How can a small helical protein cover a surface rich in aromatic rings, leucines and methionines while accommodating the charged side chains among them? Burying oily groups is favorable, but burying a charge without a partner is costly. That is the problem posed by this site on a hemin receptor from Rhodospirillales.

The target sequence, which may be one domain of the receptor, is: MQSMHWEMQMALTNEEVELLRESFREIAIENEQANVRFYEILFEKDPDLQVMFTNDIGRQGAMLMSKLGVIVSEFHNMDLLAPMLGELAIRHVAYGVKEEHYPIVGEALIQLLLETLGDKFTLEAEVVWKKVYLDLSELMIEAAYPDRR

The starting design, a 66-residue minibinder with three helices, is: SVESFEEFYKKNPIEDPKFPKKFGQYMFKVIDELLEIAKSSKDGEKILRFAQILIVLSLLFILFSQ

Every structure here is modeled, and every binding outcome is a prediction drawn from such models rather than a measurement. Each step edits the parent, the best design so far, and its edits carry forward only if they improve on it.

## Step 1

I'm curious: do F5->D, I55->W and L57->A leave the target bound more firmly than the parent does?

No, far less firmly, by prediction. In the parent, binder F5 rests on target M65 and G69, binder I55 fits among target L20, R21, F24 and W129, and binder L57 meets target L68 and L85. The variant cannot be placed reliably, so its contacts are unknown. A charge on an oily patch, an oversized ring and a cavity left by alanine are all plausible causes.

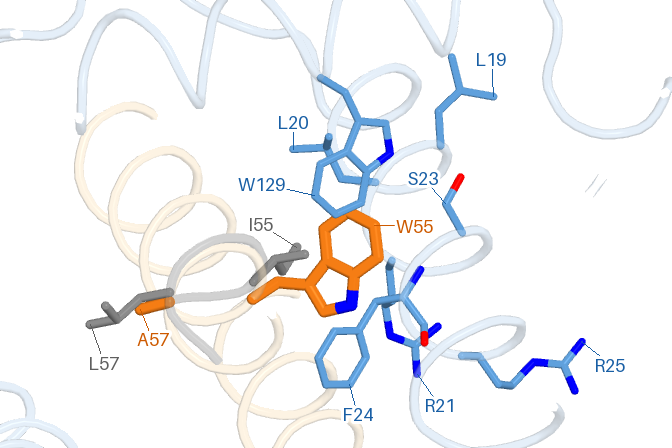
I55->W and L57->A are overlaid on the parent's pose near target L20, F24 and W129, with old side chains gray, new ones orange and target residues blue. Each close-up shows one of several predicted models, with close polar atoms joined by dashes; the discussion ignores those that don't recur across predictions.

## Step 2

How do R49->K and S58->L alter the interaction between binder and target?

They leave the predicted interaction essentially unaltered. Both sit in helix 3. Lysine keeps the positive charge, trading arginine's contact with target M8 for M10, A11 and a hydrogen bond to the Q9 backbone. Leucine touches target F24 just as serine does, so its extra bulk finds no new partner.

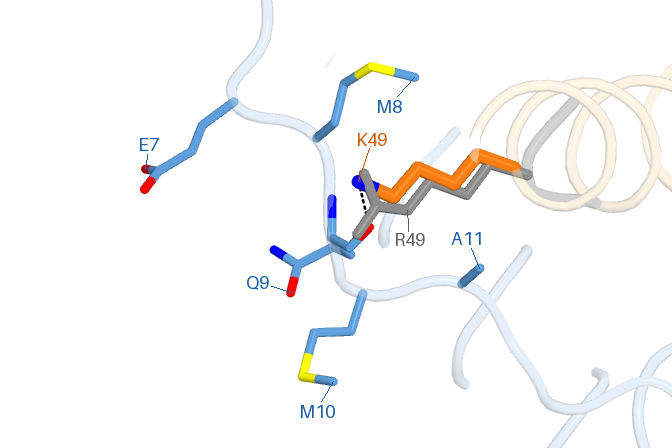
R49->K is shown beside target M8, Q9, M10 and A11.

## Step 3

Would F5->Y and I31->E strengthen the binder's grip?

No, modeled binding stays roughly where it is. In helix 1, tyrosine keeps an aromatic ring against target M65 and G69. In helix 2, glutamate replaces isoleucine's packing against target R21 with a salt bridge, which may only repay the packing given up.

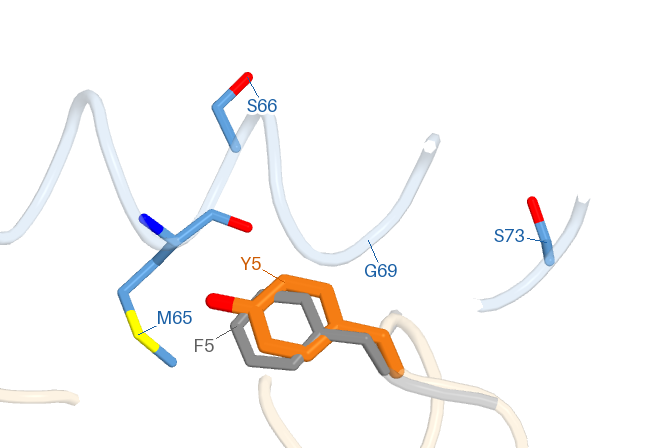
F5->Y appears with target M65, S66, G69 and S73.

## Step 4

Consider F23->A, I53->T and F64->K. Do they raise, lower or preserve binding?

They lower predicted binding sharply, and the model finds no trustworthy placement. In the parent, binder F23 covers target M65, binder I53 meets target W6, M8, L81 and L136, and binder F64 occupies a pocket of target F38, Y39, L42, F53 and V105. Lysine's charge seems poorly suited there, but all three edits sacrifice hydrophobic character, so none can be blamed alone.

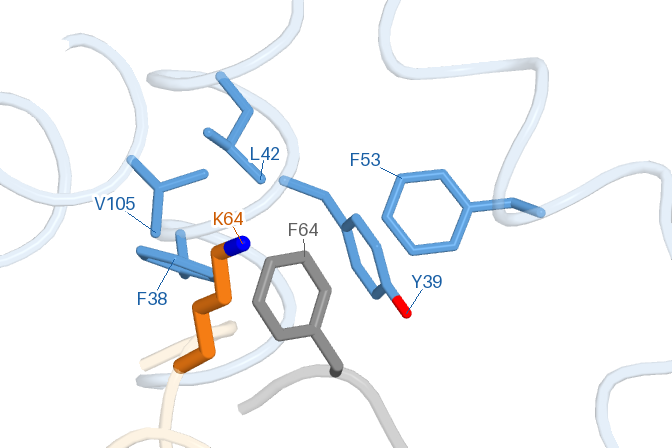
F64->K is overlaid on the parent's pose among target F38, Y39, L42, F53 and V105.

## Step 5

Could you describe briefly how the F64->L variant fares against the parent?

It is predicted to fare about equally. Near the end of helix 3, leucine still touches target F38, Y39 and F53 and keeps the backbone hydrogen bond to Y39, though it falls short of target L42 and V105. This pocket apparently accepts a hydrophobic side chain without a ring.

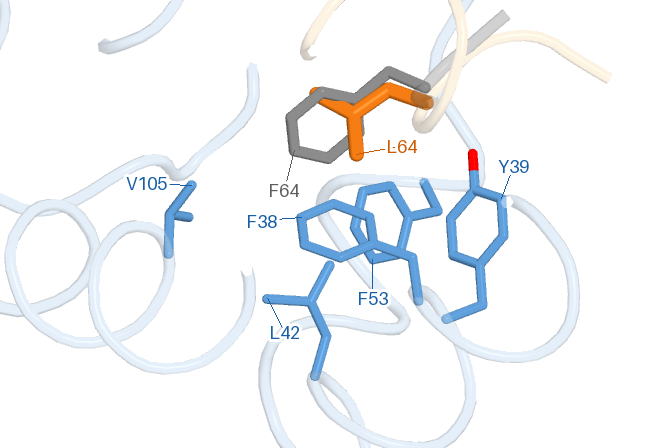
F64->L is drawn with target F38, Y39, L42, F53 and V105.

## Step 6

Would the binder bind better or worse after Q52->H and L63->A?

Much worse, the model predicts. Both lie in helix 3. Histidine retains glutamine's contacts with target L12 and V132 and adds V17 and L20. Alanine keeps target F38 but loses leucine's reach to A34 and L112. Emptying that hydrophobic recess is a likely cost, although an awkwardly fitting histidine could also contribute.

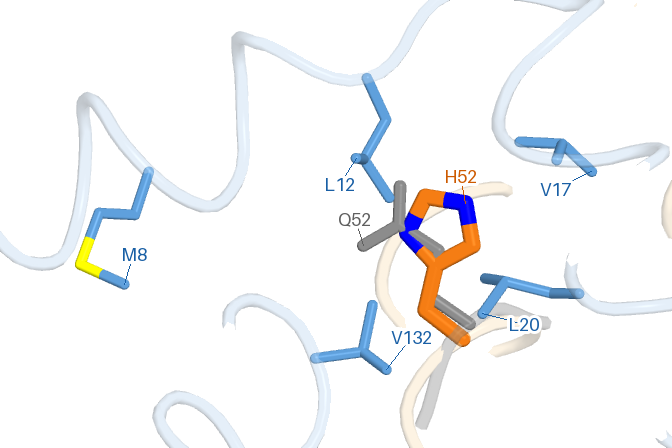
Q52->H is shown among target L12, V17, L20 and V132.

## Step 7

I wonder, do P20->I, L48->F and L54->V leave the target more firmly held?

No, it is expected to be held about as firmly. Binder P20 and L54 only graze target A28 and V72, respectively, and their replacements make no lasting contact, so there is probably little to lose. In helix 3, position 48 simply exchanges target N14 for V17.

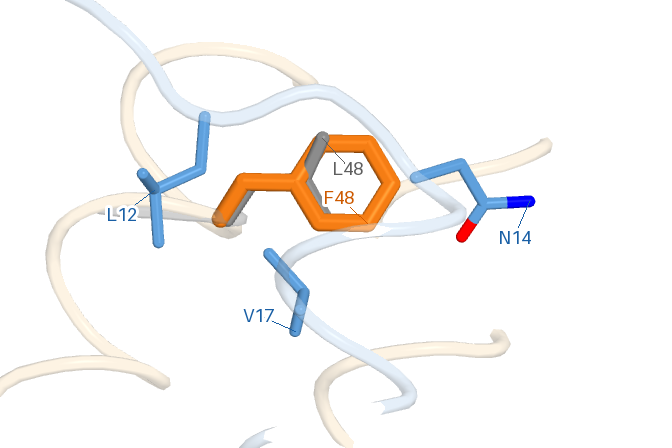
L48->F appears beside target L12, N14 and V17.

## Step 8

How does G24->P alter the interaction with the target?

The predicted interaction is enhanced, and this variant becomes the parent. The glycine, early in helix 2, only brushes target F24, A28 and I29, whereas proline settles against A28. Elsewhere, binder I31 gains target F24 as binder M27 loses it, and binder K21 and Q25 leave target I29. Proline may help by supplying a small nonpolar surface and restraining a flexible backbone.

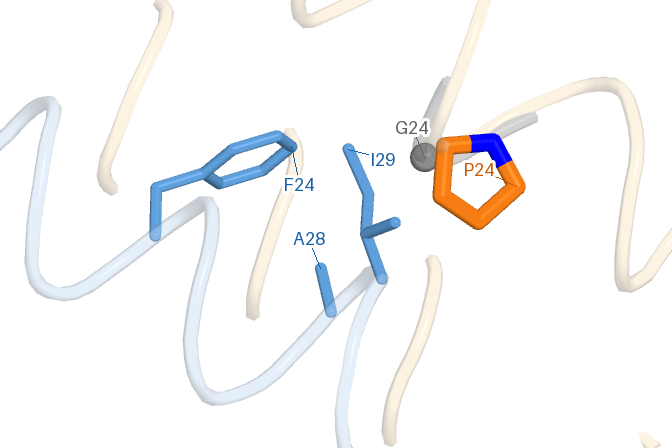
G24->P is drawn with target F24, A28 and I29.

## Step 9

Would F28->L, R49->K and F61->Y tighten the binder's hold?

Yes, they strengthen computed binding, and all three pass into the new parent. In helix 2, leucine preserves the contacts with target R21, F24, R25 and I29. In helix 3, lysine gives up target A11 and only skims E7 and M10, while tyrosine extends from target M65 to G61 and L64. That broader coverage could explain the gain, but no edit is isolated here.

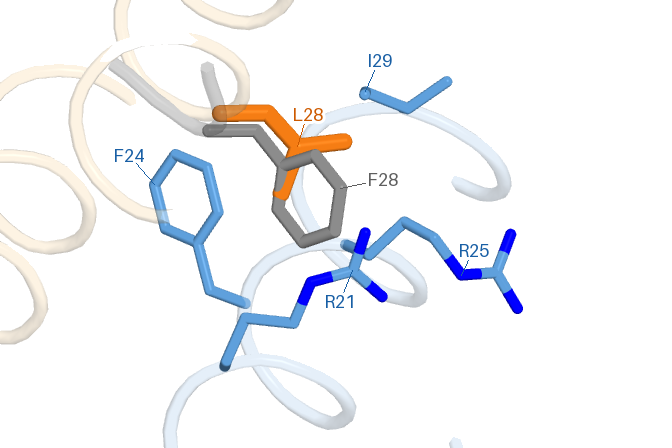
F28->L is shown against target R21, F24, R25 and I29.

## Step 10

Take D32->W with L48->T. Is binding raised, lowered or preserved?

It is greatly lowered in the model. Binder D32 forms a salt bridge with target R21, which tryptophan hardly touches. Binder L48 lies against target N14 and V17, while threonine only grazes V17. The binder also shifts position, suggesting that one or both of the original residues help seat it.

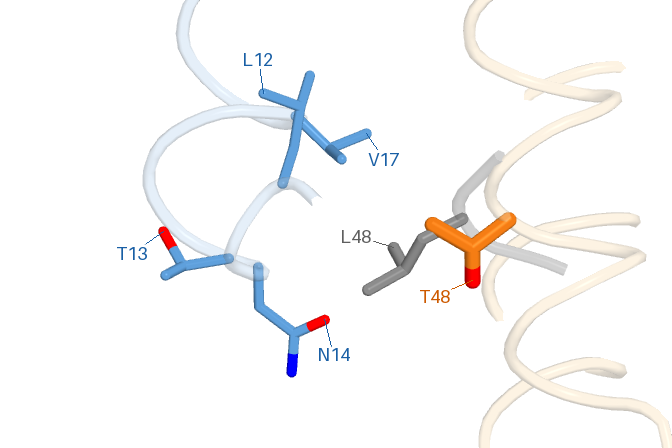
L48->T appears near target L12, T13, N14 and V17.

## Step 11

How does a variant with Y26->Q, I31->L and F50->Y fare?

It is predicted to fare worse than the parent. Glutamine loses a faint contact with target V72. Leucine gives up target R21 and scarcely reaches F24. Tyrosine hydrogen-bonds to target D79 and touches M78 and L81, but leaves I71 and F75. The new polar bond may not compensate for packing lost across these positions.

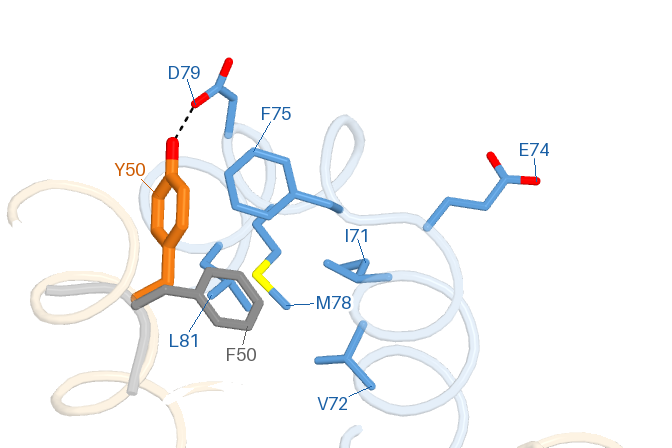
F50->Y is drawn with target I71, F75, M78, D79 and L81.

## Step 12

Would binding be better or worse after P24->V, I53->M and L63->F?

Worse, according to the prediction. Valine adds target F24 and I29, and phenylalanine adds target I27, N35 and L109 plus a backbone hydrogen bond to Y39. Methionine, however, loses target W6 and L85. Position 53 may prefer a compact branched shape, or the other replacements may crowd their sites. The contacts alone do not settle it.

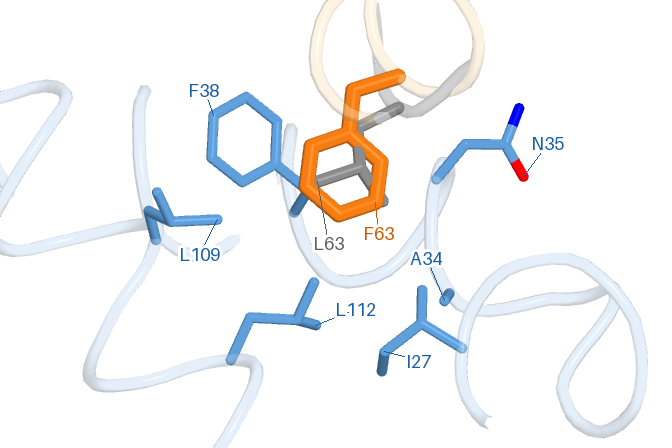
L63->F is shown among target I27, A34, N35, F38, L109 and L112.

## Step 13

I'd appreciate your insight: do L28->E and D32->W leave the target bound more firmly?

No, the modeled hold is far weaker. Binder L28's packing along target R21, F24, R25 and I29 disappears, as does binder D32's salt bridge to target R21. The binder moves, and neither new residue finds a steady partner. Both variants carrying D32->W shift and do poorly, which implicates that edit without isolating it.

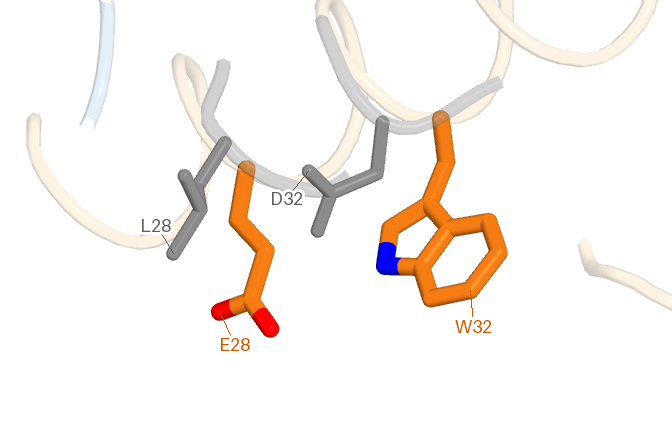
L28->E and D32->W are shown with the parent overlaid on the variant's pose and no target residues drawn.

## Step 14

What do F23->Y and I55->V do to the interaction?

The predicted interaction is greatly diminished. Binder F23, in helix 2, lies against target M65 and L68, but tyrosine makes no steady contact. The pose changes, taking position 55 from target L20, R21, F24 and W129 over to F38 and L109. An added hydroxyl on an oily surface, a slightly underfilled pocket, or both may unseat the binder.

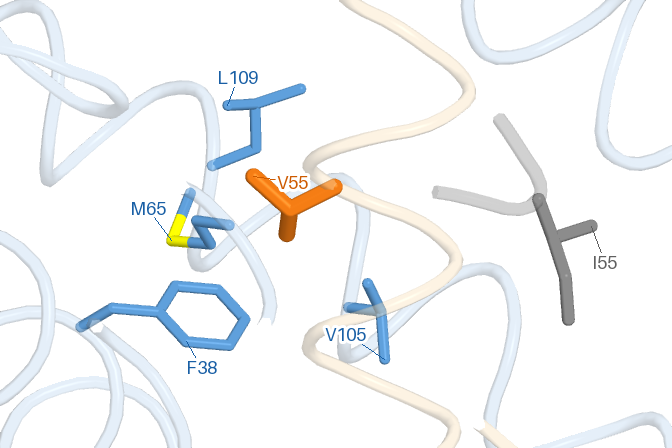
I55->V appears near target F38, M65, V105 and L109, with the parent overlaid on the variant's pose.

## Step 15

Would S58->M strengthen the grip on the target?

No, it weakens the predicted grip severely. Methionine keeps target F24 and reaches M65, but binder F5 loses target M65, binder P24 loses target A28, and binder I31 loses target R21. Since leucine is tolerated here in step 2, on an earlier parent, bulk alone is a poor explanation. Methionine's longer reach may disturb the surrounding packing.

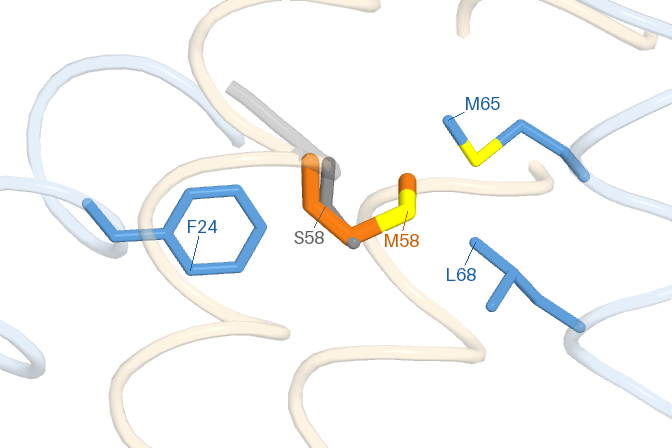
S58->M is drawn with target F24, M65 and L68.

## Step 16

Consider P24->A and Y61->F. Do they raise, lower or preserve binding?

They roughly preserve computed binding, so the parent stays. Alanine keeps target A28 and adds F24 and I29. Phenylalanine retains target G61, L64 and M65 and adds L68. Unless the two effects cancel, neither proline's ring nor tyrosine's hydroxyl seems essential.

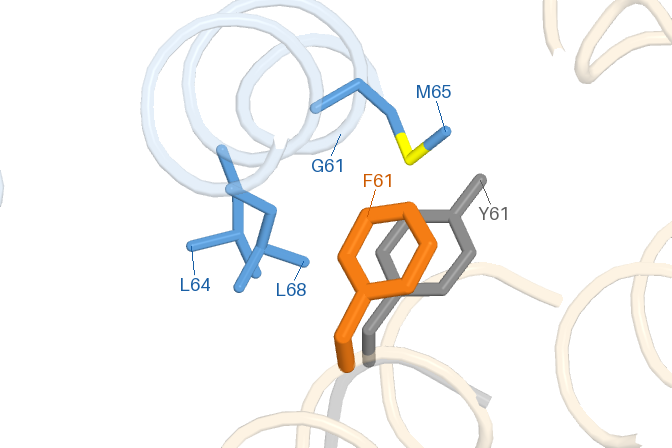
Y61->F is shown beside target G61, L64, M65 and L68.

## Step 17

Could you say how a variant with I53->V and L60->F compares with the parent?

It is predicted to fare better, and both helix 3 edits carry forward. Valine keeps target W6, L81 and L85 while releasing L136. Phenylalanine presses against target V105, L109 and Y133, which leucine only just reaches. Filling that hydrophobic space is a plausible source of the gain, though the edits are tested only together. Binder P20 also gains a backbone hydrogen bond to target N31.

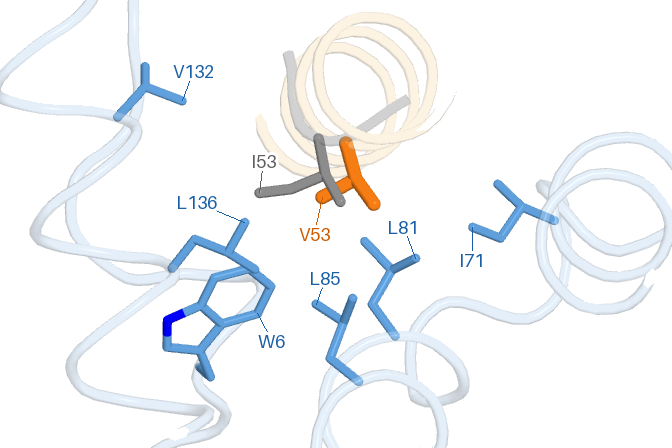
I53->V appears among target W6, L81, L85 and L136.

## Step 18

Would the binder bind better or worse after F5->V?

Far worse, the model suggests. Valine keeps target G69 and picks up S73 but loses M65 and V72. Binder F19 and F23 also lose target M65 and L68, respectively. With tyrosine tolerated in step 3, the inference is that a broad ring at position 5 supports this whole aromatic cluster.

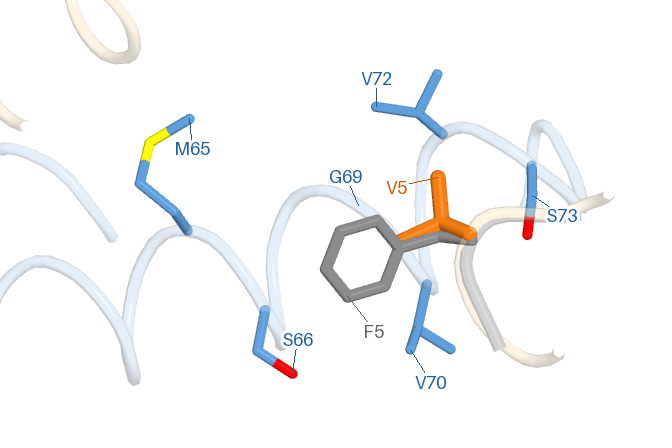
F5->V is drawn with target M65, G69, V72 and S73.

## The resulting design

The best design comes from step 17 and is predicted to bind far better than the start. It carries G24->P, F28->L, R49->K, I53->V, L60->F and F61->Y.

Its sequence is: SVESFEEFYKKNPIEDPKFPKKFPQYMLKVIDELLEIAKSSKDGEKILKFAQVLIVLSLFYILFSQ

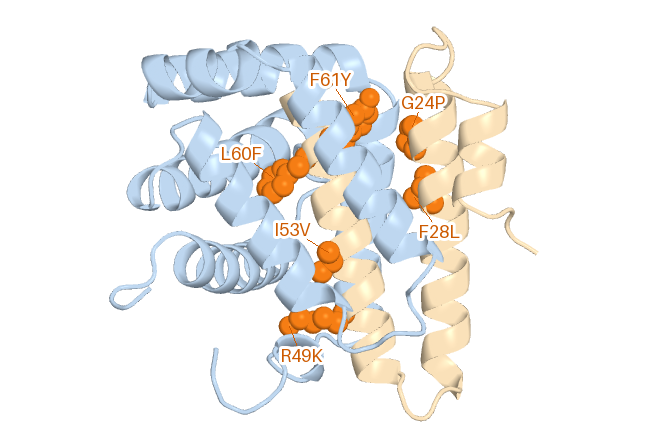
The whole final complex shows the target in pale blue and the binder in pale orange, with side chains that differ from the start as orange spheres.

## What does this target want from a binder?

The predictions favor a hydrophobic face along helix 3. That means phenylalanine at binder position 50 against target I71 and F75, valine or isoleucine at 53 against target W6 and L81, and isoleucine at 55 beside target F24 and W129. Farther along, they favor phenylalanine at 60, phenylalanine or tyrosine at 61, leucine at 63, and phenylalanine or leucine at 64 in the pocket around target F38.

On the other helices, they favor aromatic rings at binder positions 5 and 23 over target M65, proline or alanine at 24 against target A28, a nonpolar side chain at 28, and aspartate at 32 paired with target R21.

The clearest things to avoid are valine at binder position 5 and methionine at 58, each of which lowers predicted binding on its own. Combined edits also argue, less certainly, against charges at 5, 28 or 64, tryptophan at 32, alanine at 63, and resizing 55. Throughout, the predictions favor side chains that fill the available hydrophobic space while leaving neighboring contacts in place.